# A nanobody against a HAT dimerisation domain

The target is a HAT C-terminal dimerisation domain-containing protein from Rhizophagus irregularis, possibly a single domain of it.

Target sequence: MDSEIRQKINREVRNNVLSEEFWEMANLITKFLEPMVVALKLFESDSSTLSTVYSNFKKLMNKVSEISCNFSDNIQQLIQKRWEYSYHPVMMVAYMLDPRFLEESKDADIEAIGYTEFTEFANKRFGREESIKLFAELVTFRQKNSPYDNETIWLSSSVLNSSIWWQTWPKSELQQLAIKILSILMSSAAAERKFSTFGFIHNKIRNRLQNDRVKKLVFIYGNLWIHKGV

The site is mostly helical, with acidic, aromatic and aliphatic side chains. The binder is a 113-residue nanobody, numbered sequentially rather than by an antibody scheme.

Starting binder: QVQLQESGGGLVQAGGSLRLSCAASGNTFSRYSMGWYRQAPGKEREFVAAITSSGSTFYADSVKGRFTISRDNAKNTVYLQMNSLKPEDTAVYYCASVPFFYWGQGTQVTVSS

All structures and changes in binding here are computed, not measured. Every mutation is in the binder, and each mutant is made from and compared with the running best, initially the starting binder.

## CDR2 and its neighbouring loops

Might you tell me whether T28R, T52E and F101L together make a weaker binder?

Prediction: Yes, a much weaker one. Binder T28 only grazes target E84, but T52 hydrogen-bonds to target E120, and F101 rests on target F57, K58 and M61. The mutant cannot be placed reliably, so its contacts are unknown. Repulsion between the new glutamate and E120 is one possible cause.

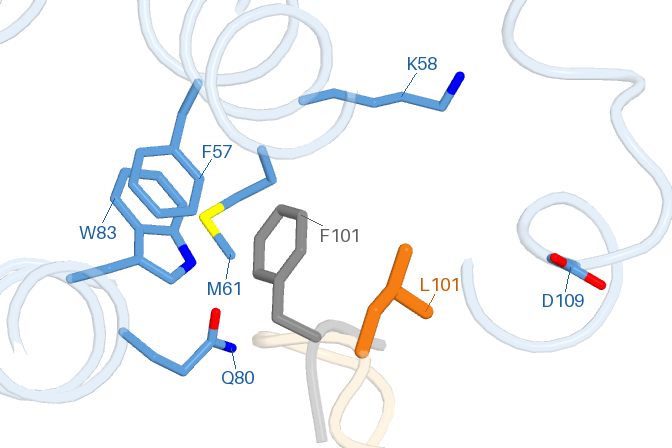
F101L laid onto the earlier pose near target F57, K58 and M61, with the old side chain gray, the new one orange and target residues blue. Throughout, dashed lines are the polar contacts of just the one model drawn; some don't hold up in repeat predictions, and the text doesn't count them.

Is the combination Y32F, T52S, S54G and V98T an upgrade?

Prediction: Yes, an upgrade, and it becomes the running best. Binder F32 gives up a hydrogen bond to target E84 but packs on both E84 and Y87. S52 keeps the bond to target E120, G54 loses it, and binder S56 gains one. T98, like valine, touches target I113. No one mutation can take the credit.

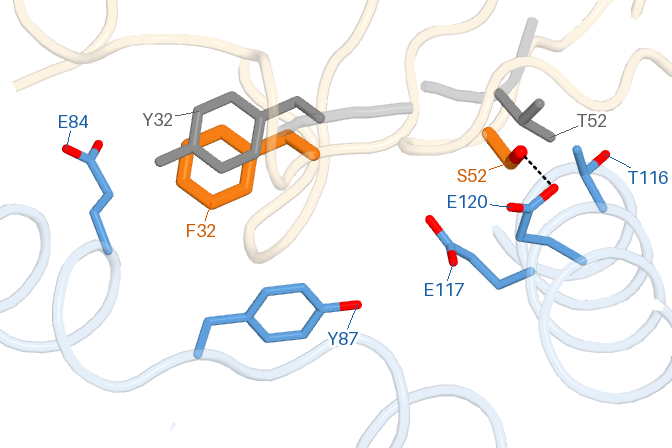
T52S and Y32F with target E84, Y87, T116 and E120.

Judge the I51R mutant: does binding drop?

Prediction: No, it holds steady. Isoleucine and arginine both only brush target T116, so the new charge has no evident partner. The running best stays.

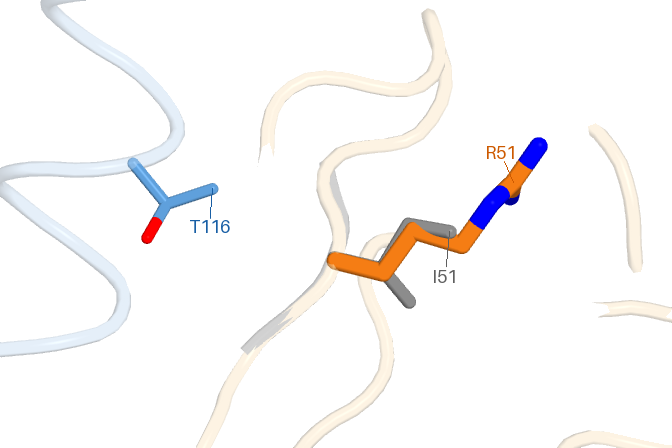
I51R with target T116.

Does G54S favour or disfavour binding?

Prediction: It disfavours binding and is dropped. Binder S54 and S53 gain hydrogen bonds to target E120, and T98 gains one to target E117, but S56 loses its hold on E120. Glycine may allow a loop shape that matters more than added bonds.

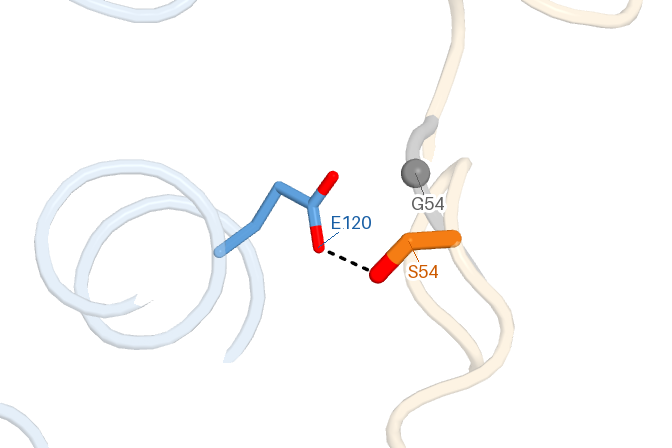
G54S with target E120.

Would S56I leave the binder binding any differently from the running best?

Prediction: Yes, more strongly, and it is carried forward. Isoleucine trades serine's hydrogen bond to target E120 for packing across target T119, E120 and N123, while the binder's G54 backbone now bonds to E120. Covering this helix face with a nonpolar side chain appears to pay.

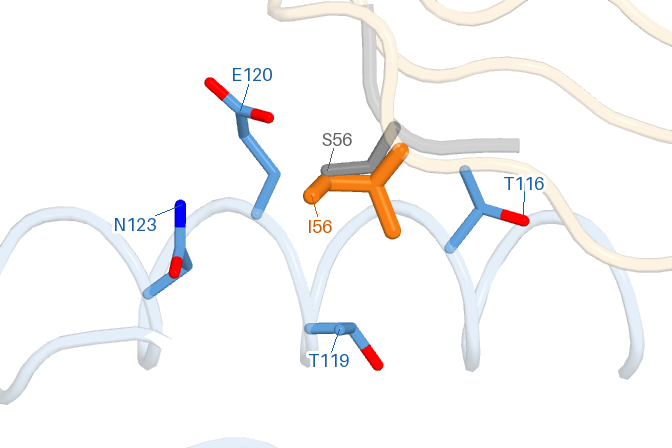
S56I with target T119, E120 and N123.

## CDR3 and the helix faces beside it

Do S53Q, I56L, F58L and Y102D together make a weaker binder?

Prediction: Yes, a weaker binder, so it is set aside. Binder Q53 reaches target P89, but L56 keeps only target T119. L58 loses the ring's contacts with target Y115, T119 and F135, lying on A112 and T116. D102 gives up tyrosine's hold on target Q80 and E84, and its charge probably suits E84 poorly.

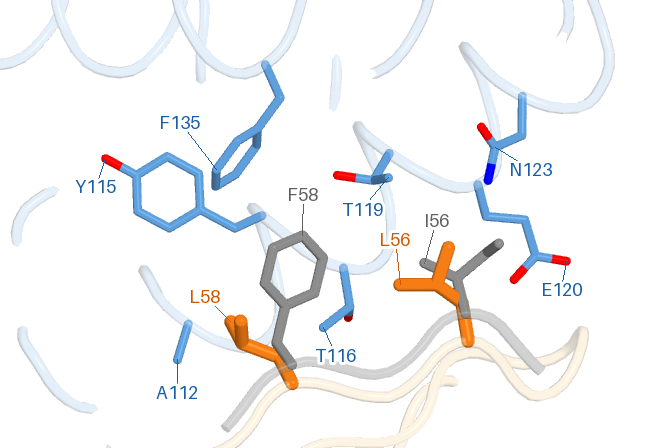
I56L and F58L with target Y115, T116, T119 and F135.

Is the combination G55S, F58I, P99K and F100M an upgrade?

Prediction: No, more of a sidegrade, and it is not kept. Binder I58 loses target T119 and F135, and M100 leaves target F57, K58 and W83. K99 swaps packing on target W83 and Y87 for a salt bridge with E84, while the S55 backbone bonds to target E120. Polar gains may offset lost packing.

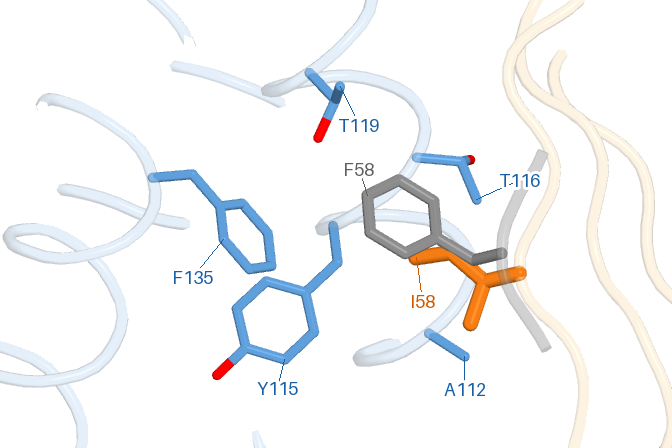
F58I with target Y115, T116, T119 and F135.

Judge the mutant with I56V, F100I and F101G: does binding drop?

Prediction: No, it climbs sharply, giving a new running best. Beforehand, binder F100 lies on target F57, K58 and W83, and F101 now sits on target D109, I110 and I113. Afterwards, I100 packs on target W83 and Y87, and the backbones of I100 and G101 both bond to target Q80. Binder T98 bonds to the D109 backbone, and V56 covers target T116, T119 and E120. Shedding both rings plausibly lets CDR3 settle closer, though valine may contribute.

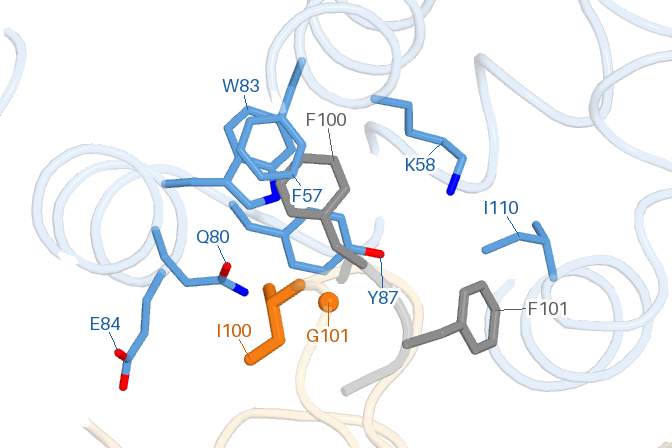
F100I and F101G with target F57, Q80, W83 and Y87.

## Around target I113 and E120

Do G35D, S52G and S53A together favour or disfavour binding?

Prediction: They strongly disfavour it and are discarded. Binder positions 52 and 53 lose their hydroxyls and their hydrogen bonds to target E120, although the G55 backbone gains one. D35 presses a charge against nonpolar target I113, which glycine only skims. Either effect could be costly.

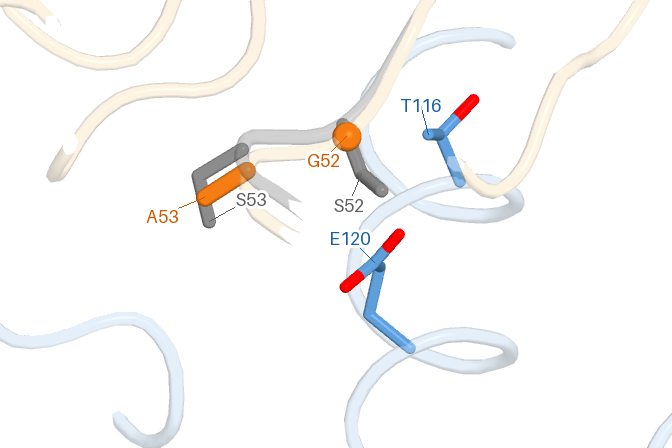
S52G and S53A with target T116 and E120.

Would I51L leave the binder binding any differently?

Prediction: Yes, more weakly, so isoleucine stays. Both side chains hardly reach target T116. Elsewhere, binder S53 loses its bond to target E120 and V56 leaves T116, while T98 gains a bond to target E117. The effect seems indirect, and the contacts do not explain why arginine is tolerated earlier.

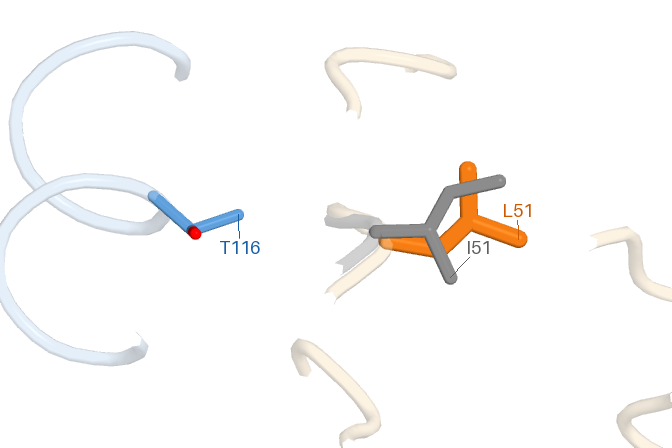
I51L with target T116.

Could you tell me whether G54S, I100F and G101F together make a weaker binder?

Prediction: Yes, a far weaker one, which is not kept. Binder S54 bonds to target E120, as glycine's backbone does. F100 returns to target F57 and K58, and F101 to target D109, I110 and I113. Both backbone bonds to target Q80 vanish, as does binder T98's bond to D109. This supports a less bulky CDR3, but G54S also costs something alone in an earlier mutant.

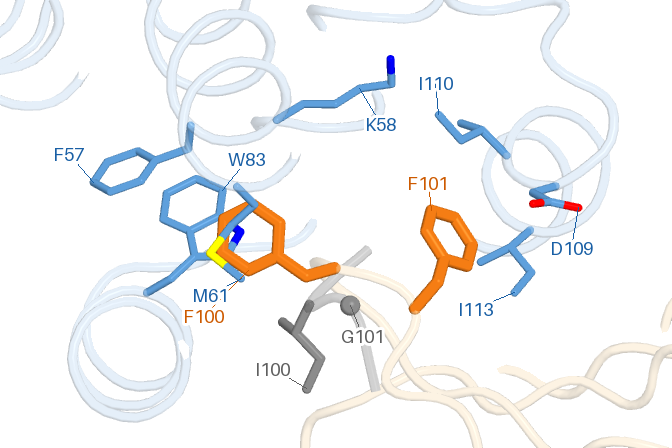
I100F and G101F with target F57, K58, W83, D109 and I113.

## Around target W83 and Y87

Is the combination F32R, M34F and P99M an upgrade?

Prediction: No, a large downgrade, and it is dropped. Binder F32 packs on target E84 and Y87, whereas R32 finds no lasting partner, even in the acid. Position 34 stays marginal to target I113. P99 nestles against target Y87, M92 and I113 and bonds to W83 through its backbone; M99 merely lies on W83 and E84. Proline's compact ring may fit this hollow better.

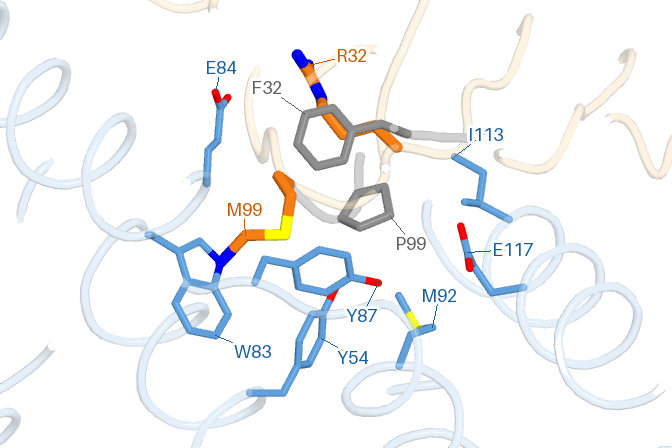
P99M and F32R with target W83, E84, Y87, M92 and I113.

Judge the mutant with S33Q, A50I, I100K and Y102H: does binding drop?

Prediction: Yes, it drops steeply, and the running best stands. Binder Q33 keeps serine's bond to target E117, and I50 adds packing on target A112, I113 and T116. However, K100 loses target W83 and Y87, and H102 loses the bond to target E84. Framework Y37 and R45 also lose their hydrogen bond and salt bridge to target D109. Added bulk may push the binder out of position.

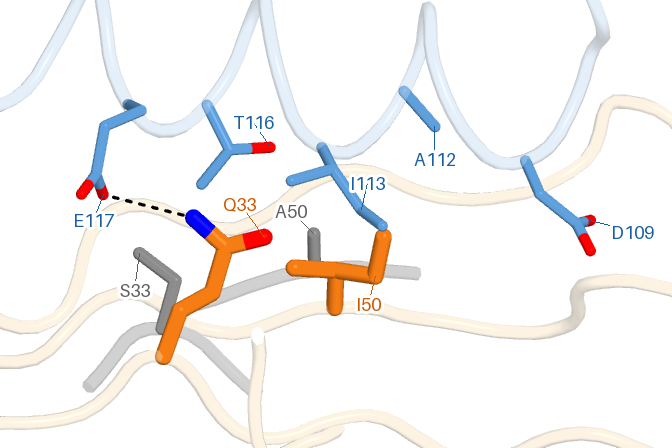
S33Q and A50I with target A112, I113, T116 and E117.

Does T98N favour or disfavour binding?

Prediction: It disfavours binding, so threonine stays. Binder T98 packs on target D109 and bonds to its backbone, while asparagine bonds to target Y54 and Y87 instead. Binder S53 also loses its bond to target E120. The link to D109 seems worth more than its replacements.

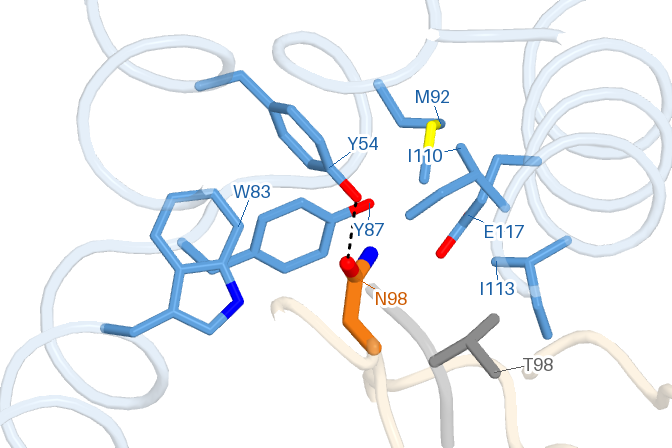
T98N with target Y54 and Y87.

Would F32M, P99Y and Y102R together change how the binder binds?

Prediction: Yes, it binds far more weakly. Binder M32 keeps target Y87 but loses E84. Y99 abandons proline's hollow and only grazes target Y54, perhaps being too large. R102 leaves target Q80 and E84, drifting toward target D73, Q76 and Q77 without firm contact. The running best is unchanged.

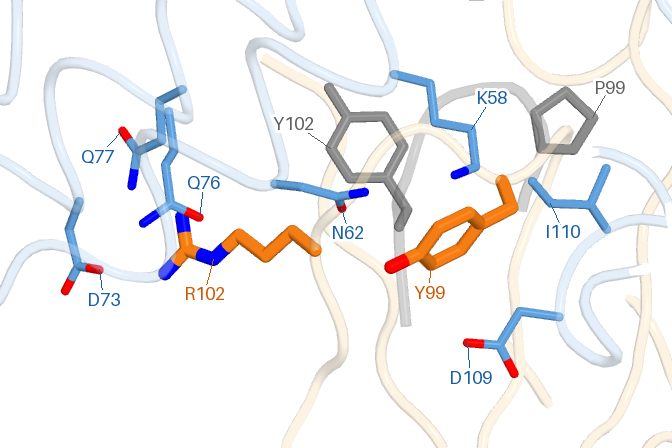
P99Y and Y102R with target D73, Q76 and Q77.

## The whole interface

The best design comes from the I56V, F100I and F101G mutant. Relative to the start it carries Y32F, T52S, S54G, S56V, V98T, F100I and F101G, and it is predicted to bind far more strongly, with a confidently modelled interface.

Final binder: QVQLQESGGGLVQAGGSLRLSCAASGNTFSRFSMGWYRQAPGKEREFVAAISSGGVTFYADSVKGRFTISRDNAKNTVYLQMNSLKPEDTAVYYCASTPIGYWGQGTQVTVSS

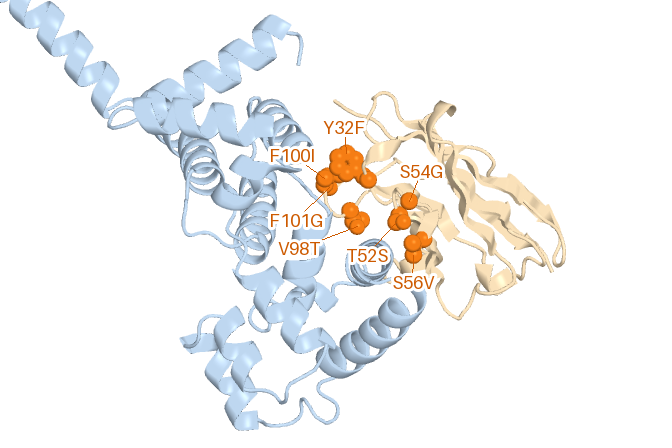
The final complex, with the target pale blue, the binder pale orange and side chains that differ from the start as orange spheres.

The predictions favor small residues around target E120: hydroxyls at binder 52 and 53, glycine at 54, and a branched nonpolar side chain at 56. Binder F32 and F58 cover target Y87 and Y115, respectively. In CDR3 they favor T98 at target D109, proline at 99 and isoleucine at 100 against target Y87, glycine at 101 beside target Q80, and Y102 bonding to target E84. Binder S33 holds target E117, while Y37, R45 and W103 hold target D109.

Single mutants argue against S54, L51 and N98 in the binder. Combined mutants suggest, less firmly, avoiding paired rings at 100 and 101, acids facing the target's acids, and charge beside target I113. An added hydrogen bond is no guarantee of better predicted binding when it displaces others.